# Shaping a minibinder for a GGDEF domain protein

The target is a GGDEF domain-containing protein from *Liquorilactobacillus nagelii*.

Target sequence: MMIDLDNFKRVNDQFGHLEGNHLLQAFAKKLRLYFEVRYHEKVRVFRFGGEEFCIVLKGVTIDDAYATIWEFEELLKKEDYLTTGGQSVVISFSGGIARADPENNIHEAIRNADAAVYLAKSNGRAQIICPDCSID

Starting minibinder: SRRERYRELFERFLDIADELLKEAASKSDTKFSFVFIFIKGPEPSDYDADFEILDRIHRELREFILN

Predicted complex (target, then binder):
């Protein structure tokens, strides 16, 4: 069975909240390791208590950041999370990317990316949205 | 709702980030650009979302952006 992070409520409903928490912790650990090995002191990963994360990169281009999160998503799709009951779950996620400029409010840039993610999810597509990237 | 609570926390995070980025620009020319990758789950679960982590996030983000 394939379950993505976008359907995390289904993981809790099907496997229970303890298993859902374990899955989210496993995702968080993989995310941190993947970015920290590549970017070292140029990255910080923040978690907002639930299912939301923010990766902040310093001195990294938006196209490079986009390539990295895309590679992570592809790697994650090939890996299985094994529940306590031995059920295999494939994790995926949706997200948005924004560059912070001194001339632009980061809040507005992130809200624009967030709105695009919400629209994509309402169309049933998990994906990473980068409005300011040169890559479609 | 829990979705509204998480949105409030995320909005506060963005407010903090914006204030820190403006502070960094006022102290010196911005030496580095920053990229934010936001990963969003479909709905909050029964996890404990906790606003007292905002102080920790503020402190960590300040150190990262300003140093």
């Amino acid at each position: 069975m394939m379950i993505d992070l976008d359907n995390f409520k289904r993981v809790n409903d099907q496997f229970g909240h303890l298993e859902g928490n374990h899955l989210l912790q496993a995702f968080a650990k993989k995310l941190r390791l993947y970015f920290e090995v590549r970017y070292h002191e140029k990255v910080r990963v923040f978690r907002f208590g639930g299912e939301e994360f923010c990766i902040v990169l310093k001195g990294v281009t938006i196209d490079d950041a986009y390539a990295t999160i895309w590679e992570f998503e592809e790697l994650l799709k090939k890996e299985d999370y094994l529940t306590t009951g031995g059920q295999s779950v494939v994790i995926s996620f949706s997200g948005g990317i924004a560059r912070a400029d001194p001339e632009n409010n980061i809040h507005e840039a992130i809200r624009n990316a967030d709105a695009a993610v919400y629209l994509a999810k309402s169309n049933g597509r998990a994906q990473i949205i980068c409005p300011d990237c040169s890559i479609d | 709702s829990r979705r509204e609570r998480y949105r409030e926390l995320f909005e506060r995070f963005l407010d903090i980030a914006d204030e820190l980025l403006k502070e960094a620009a006022s102290k010196s020319d911005t030496k580095f650009s920053f990229v934010f990758i936001f990963i969003k789950g479909p709905e909050p679960s029964d996890y404990d979302a906790d606003f007292e982590i905002l102080d920790r996030i503020h402190r960590e983000l300040r150190e990262f952006i300003l140093n």

Every structure and binding outcome here is a computed prediction, not a measurement.

## The first helix and the strand

Binder Leu21, in the first helix, rests against target Ile106. Does Leu21Ala make a better binder? No, it is predicted to bind worse. Alanine only grazes target Ala100 and seems too short to cover this hydrophobic patch.

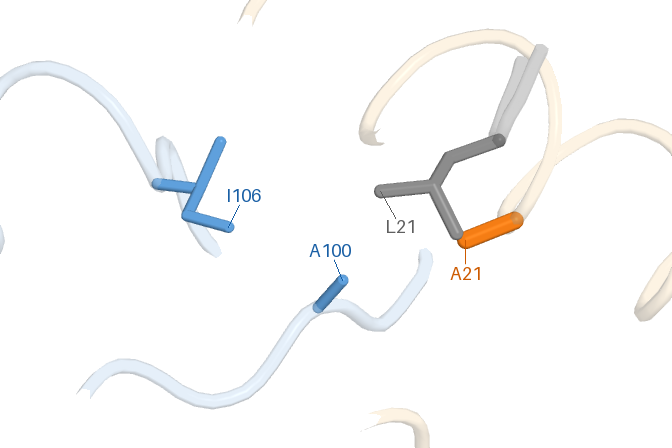
Leu21Ala beside target Ala100 and Ile106, with the old side chain gray, the new one orange and target residues blue. These views use one predicted model apiece and draw its polar contacts as dashes; the description keeps to bonds found in a majority of the models.

On the binder's strand, Lys40 forms a salt bridge with target Asp114 and a backbone hydrogen bond with Ser94. Which way does Lys40His push binding? Nowhere much, in the prediction. Histidine keeps only the backbone bond, suggesting that the bridge is dispensable.

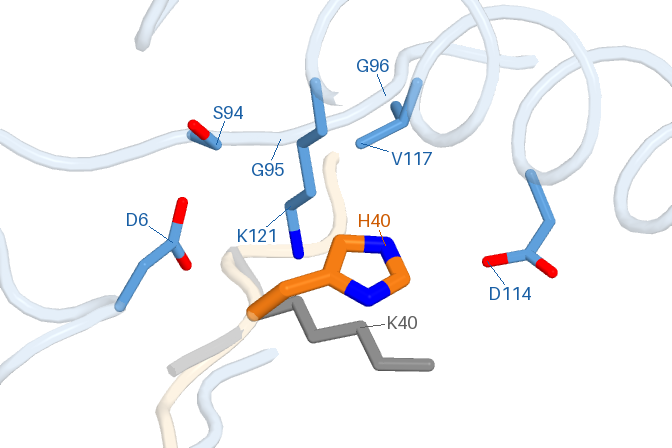
Lys40His near target Ser94 and Asp114.

Binder Phe13 lies against target Phe46, Phe48 and Cys54. Does Phe13Leu sacrifice binding strength? No, predicted strength is preserved. Leucine reaches only Phe48, but binder Phe38 picks up target Phe48 and Cys54, perhaps compensating.

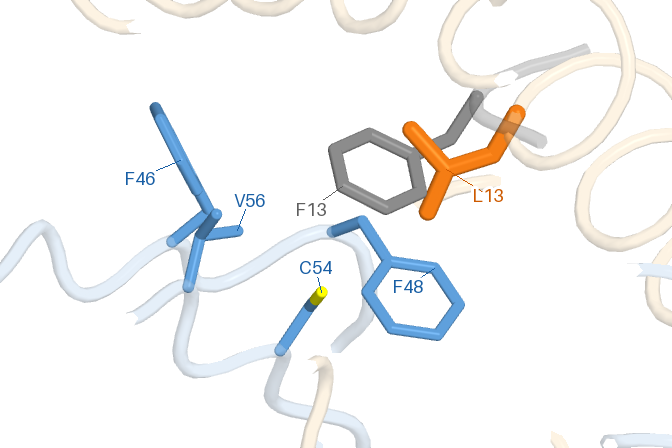
Phe13Leu beside target Phe46, Phe48 and Cys54.

Binder Phe34 touches target Lys58 and bonds to Ala100's backbone, binder Phe38 pairs with target Gly96, and binder Ile57 meets target Phe46 and Phe48. Do Phe34Ile, Phe38Glu and Ile57Met together beat the current lead? No, predicted binding is about equal. The pose shifts, pairing Ile34 with target Ala98 and Glu38 with target Ser94, while Met57 keeps the old contacts. New salt bridges from binder Arg3 and Arg7 may offset placing Glu38 near the target's acidic Glu52 and Asp114.

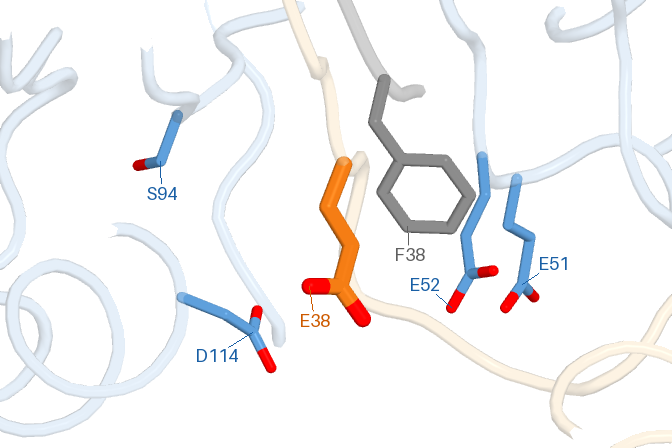
Phe38Glu near target Glu52, Ser94 and Asp114, with the old binder overlaid on the new pose.

## Hydrophobic contacts around the strand

Binder Pro42, just past the strand, nestles against target residues Leu5 through Phe8, and binder Leu61 touches target Phe46. Where do Pro42Leu and Leu61Ala take binding? Sharply downward, in the model. Leu42 makes just a backbone bond to target Leu5, while Ala61 still touches Phe46. Lost loop rigidity or reduced hydrophobic bulk could be responsible.

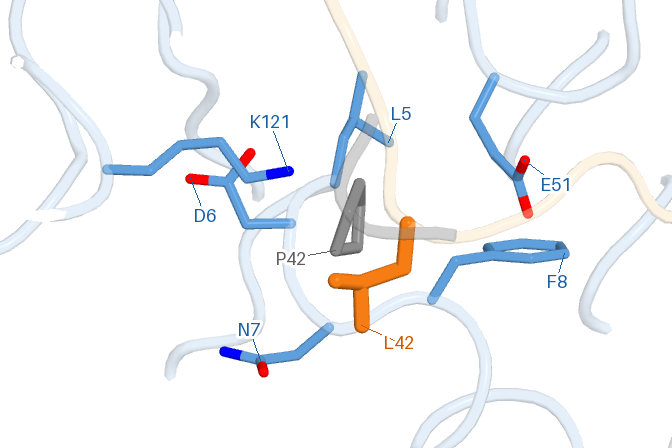
Pro42Leu beside target Leu5, Asp6, Asn7 and Phe8.

Binder Ile39 sits among target Leu31, Phe53 and Phe93, while Phe64, on the binder's second helix, covers target Lys42 to Arg44 and Val56 to Lys58. Do Ile39Met and Phe64Asn cost binding strength? Yes, the predicted loss is large. The binder can no longer be placed reliably, so its contacts are unknown, though disturbing two packed sites at once is a plausible cause.

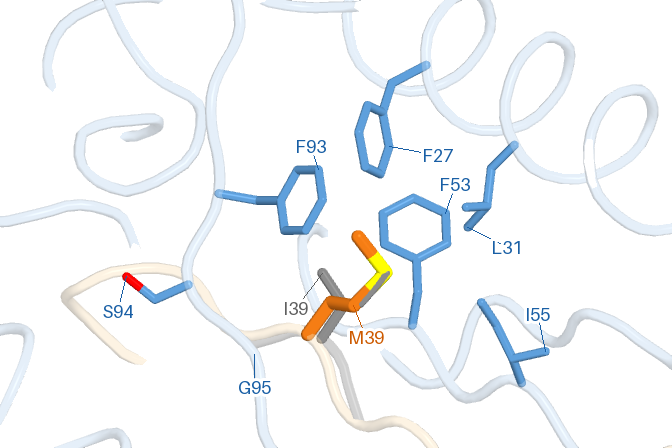
Ile39Met with target Leu31, Phe53 and Phe93.

Binder Phe36 contacts target Cys54, Val56, Ala100, Ile106 and Ile110; binder Phe38 and Leu61 meet target Gly96 and Phe46, respectively. Is a variant with Phe36Met, Phe38Tyr and Leu61Tyr a better binder? No, it is predicted to be far worse. No dependable pose emerges. The tyrosine hydroxyls may suit these oily surroundings poorly, but no single change can be blamed.

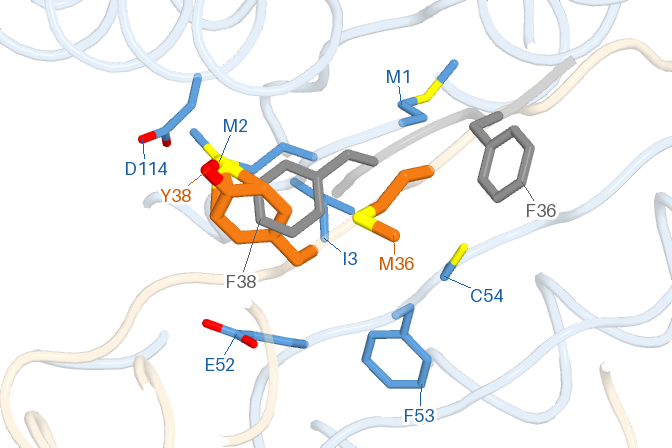
Phe36Met and Phe38Tyr near target Glu52, Cys54 and Asp114.

## The first helix and the loop after the strand

The starting design remains the current lead, with its Leu21 against target Ile106. In which direction does Leu21Phe push binding? Upward, by prediction, making this the current lead. The ring keeps Ile106 and adds target Ala100, Asp101 and Pro102. Together with the alanine result, this suggests that the patch rewards a larger hydrophobic surface.

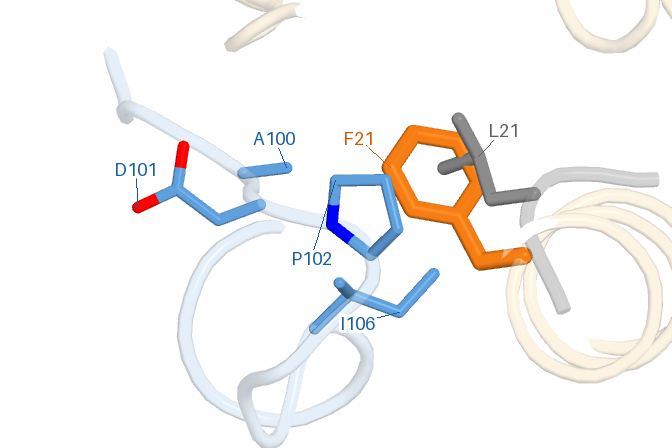
Leu21Phe with target Ala100, Asp101, Pro102 and Ile106.

Binder Phe10 now leans on target Ile110, Arg111 and Asp114, and binder Lys40 forms salt bridges with target Glu51 and Glu52. Do Phe10Arg and Lys40Arg give up strength? Yes, modelled binding weakens. Arg10 bridges to target Glu52 and Asp114 but leaves Ile110, while Arg40 loses the lysine's bridges and approaches the target's positive Lys121. The new charge pairs apparently cannot repay those costs.

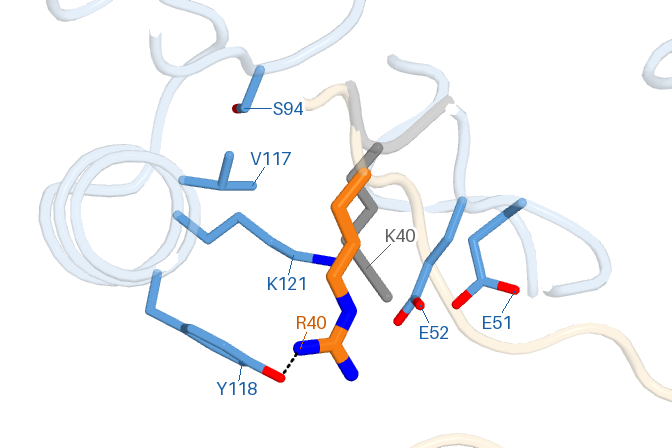
Lys40Arg among target Glu51, Glu52, Val117 and Lys121.

Binder Gly41 shares a backbone hydrogen bond with target Glu51. Does Gly41Val improve on the current lead? No, the two are predicted to bind about equally. Valine keeps the bond and reaches target Leu24, Phe27 and Phe53. The contacts do not explain why this brings no gain.

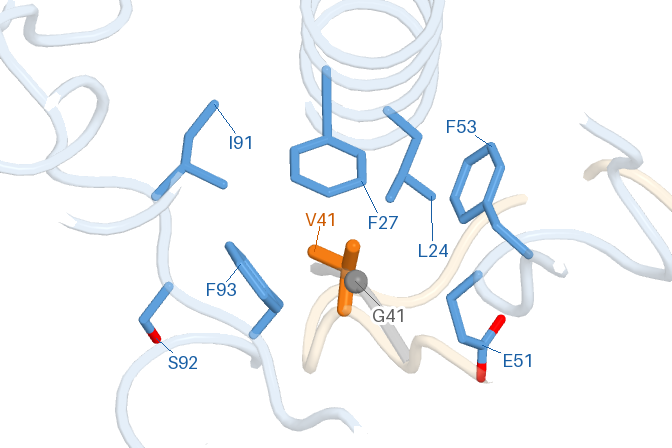
Gly41Val near target Leu24, Phe27, Glu51 and Phe53.

Binder Asp18 brushes target Ile106 and His107, binder Glu43 sits beside the target's similarly charged Glu51, and binder Phe64 spans the target's Arg44 and Val56 strands. Which way do Asp18Glu, Glu43Leu and Phe64Leu move binding? Predicted binding rises, and all three join the current lead. Glu18 hydrogen-bonds to target His107, Leu43 finds target Phe8 and Leu23, and Leu64 retains most of the ring's partners. Longer reach at position 18 and relief of repulsion at 43 may both help, though their effects cannot be separated.

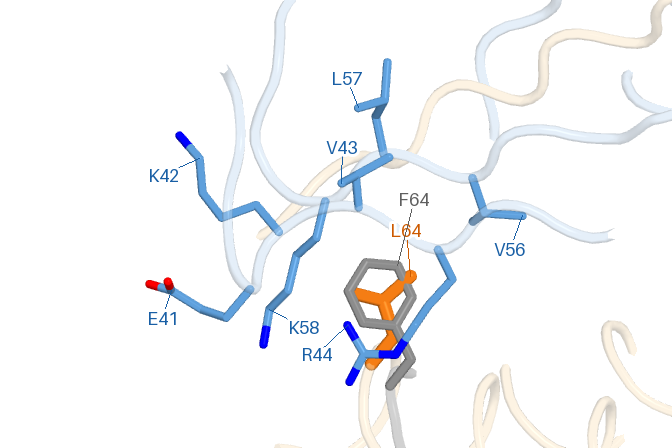
Phe64Leu against target Lys42, Arg44, Val56 and Lys58.

## Around target Asp114 and the binder's loops

Binder Tyr6 and Leu9 touch target Phe48, with Tyr6 also hydrogen-bonding to target Asp114. Binder Phe38 fits against target Cys54, Ile110, Ala113 and Asp114. Do Tyr6Phe, Leu9Ile and Phe38Tyr sacrifice strength? Yes, a great deal is lost in the prediction. Phe6 and Ile9 still touch Phe48, but the hydrogen bond disappears, and Tyr38 leaves its hydrophobic partners to lie against target Asp114 and Val117. Removing one hydroxyl and adding another could both hurt.

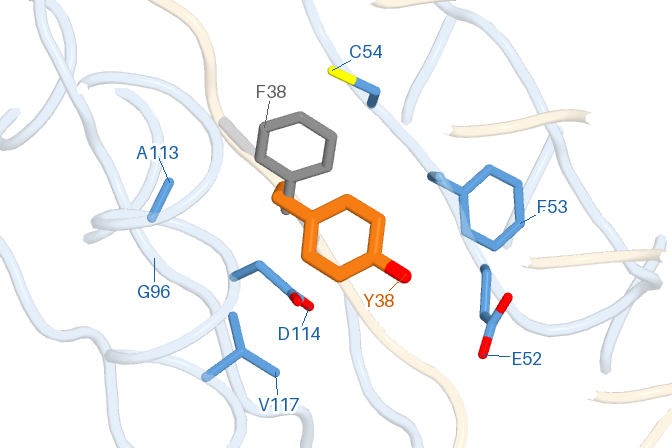
Phe38Tyr near target Cys54, Ala113, Asp114 and Val117.

Binder Lys40 forms a salt bridge with target Glu51, while binder Ala49 skims target Phe48 and Gly49. Do Lys40Arg and Ala49Pro make a better binder? Yes, the variant is predicted to bind better and becomes the current lead. Arg40 trades the bridge for a hydrogen bond to the backbone of target Ala120. Pro49 makes the same faint contacts and may stiffen its loop. Arg40 also appeared in a weaker variant, and neither change can take sole credit.

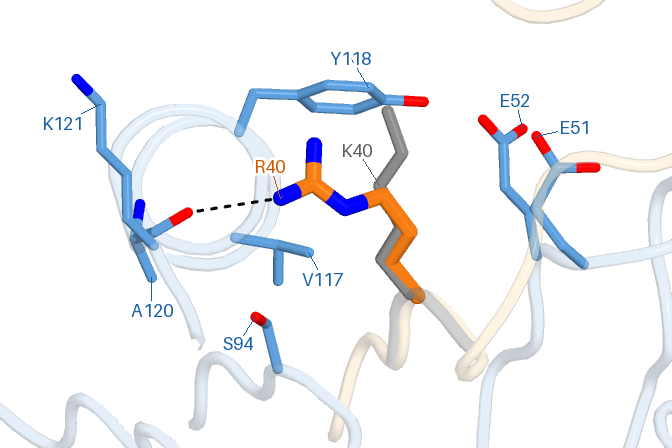
Lys40Arg near target Glu51, Ser94 and Ala120.

Binder Phe32 rests on target Lys58, and binder Pro42 now meets target Leu23, Leu24, Phe27 and Ile91. Where do Phe32Glu and Pro42Tyr send binding? It stays roughly level in the model, so neither is kept. Glu32 gains a salt bridge with Lys58, possibly balancing Tyr42's departure from the hydrophobic patch.

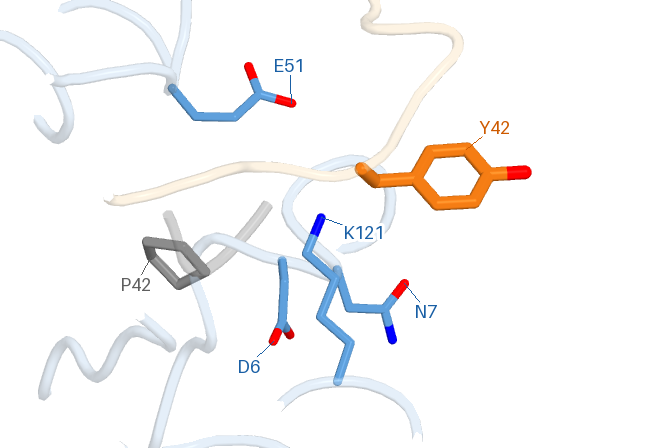
Pro42Tyr near target Asp6, Asn7, Glu51 and Lys121, with the old binder overlaid on the new pose.

Binder Phe10 contacts target Ile110, Arg111 and Asp114, binder Thr30 has no steady partner, and binder Phe32 touches target Lys58. Do Phe10Arg, Thr30Leu and Phe32Glu cost strength? Yes, computed binding falls steeply. Leu30 reaches target Pro102, and Glu32 meets Lys58 without a salt bridge. Arg10 again swaps Ile110 for charge pairs, making it a suspect, although it is never tested alone.

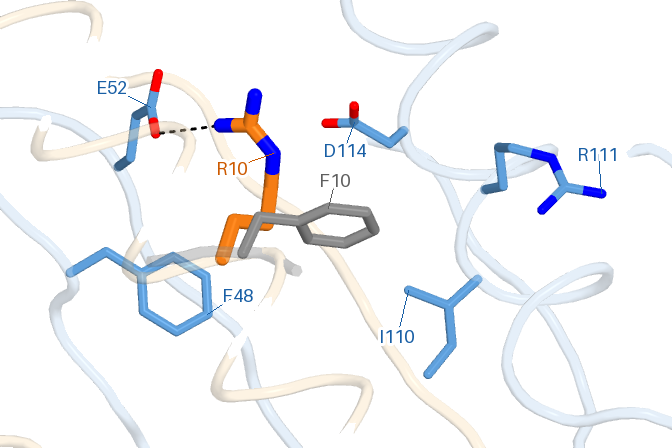
Phe10Arg among target Phe48, Glu52, Ile110 and Asp114.

## The second helix and the middle of the strand

Binder Glu60 forms a salt bridge with target Arg44 and touches target Phe46. Does Glu60Arg outdo the current lead? No, it is expected to bind worse. Arginine gains a hydrogen bond to target Val45's backbone, but turning attraction to Arg44 into repulsion probably outweighs it.

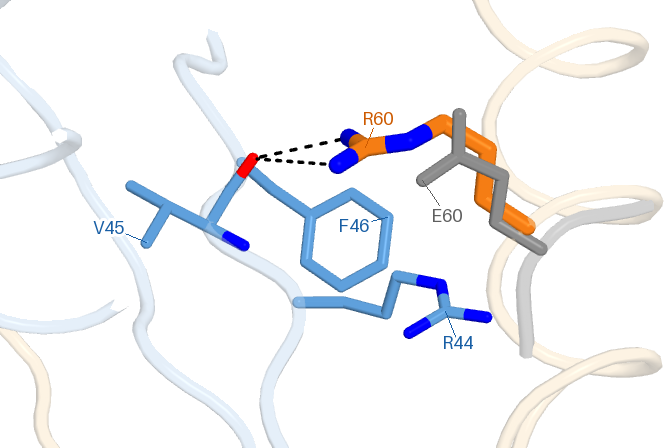
Glu60Arg beside target Arg44, Val45 and Phe46.

Binder Tyr6 touches target Phe48, Glu52 and Tyr118 and bonds to Asp114, while binder Ile37 tucks among target Phe35, Ile55, Ile69 and Ile97. In which direction do Tyr6Met and Ile37Ser push binding? Far downward, by prediction. Met6 loses Tyr118 and the hydrogen bond, and Ser37 keeps only its backbone bond to Ile55. A small polar residue in that oily pocket likely contributes to the drop.

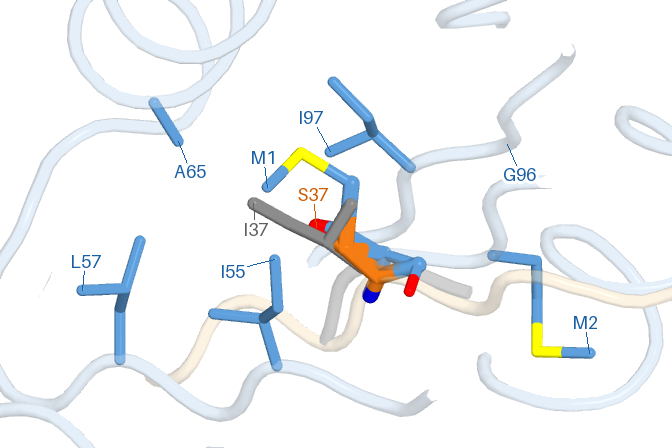
Ile37Ser near target Ile55, Leu57 and Ile97.

## The whole interface

The best design carries Asp18Glu, Leu21Phe, Lys40Arg, Glu43Leu, Ala49Pro and Phe64Leu, and is predicted to bind far better than the start.

Final sequence: SRRERYRELFERFLDIAEELFKEAASKSDTKFSFVFIFIRGPLPSDYDPDFEILDRIHRELRELILN

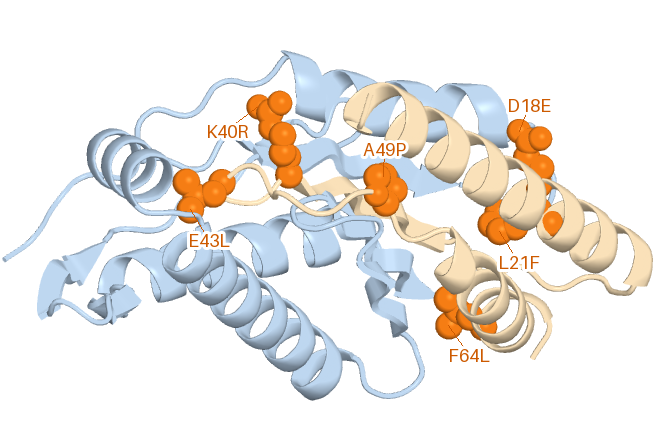
The final complex, with the target pale blue, the binder pale orange and changed side chains as orange spheres.

The predictions favor a binder strand that pairs its backbone with target strands on both sides and presents hydrophobic side chains from Val35 through Ile39. On the first helix, they favor a large hydrophobic residue at position 21, with phenylalanine giving the only gain from a lone change. On the second, they favor an acid at position 60, facing target Arg44.

Combined changes point, less certainly, to keeping binder Tyr6 and Phe10 near target Asp114, and to using Glu18, Arg40, Leu43, Pro49 and Leu64. Binder positions 13, 40 and 41 appear to tolerate some variation.

The predictions argue against shrinking binder position 21 or placing a positive charge at 60. More tentatively, they disfavor arginine at 10, serine at 37, tyrosine at 38 and asparagine at 64, each of which brings a polar group to a site where a hydrophobic side chain sits snugly.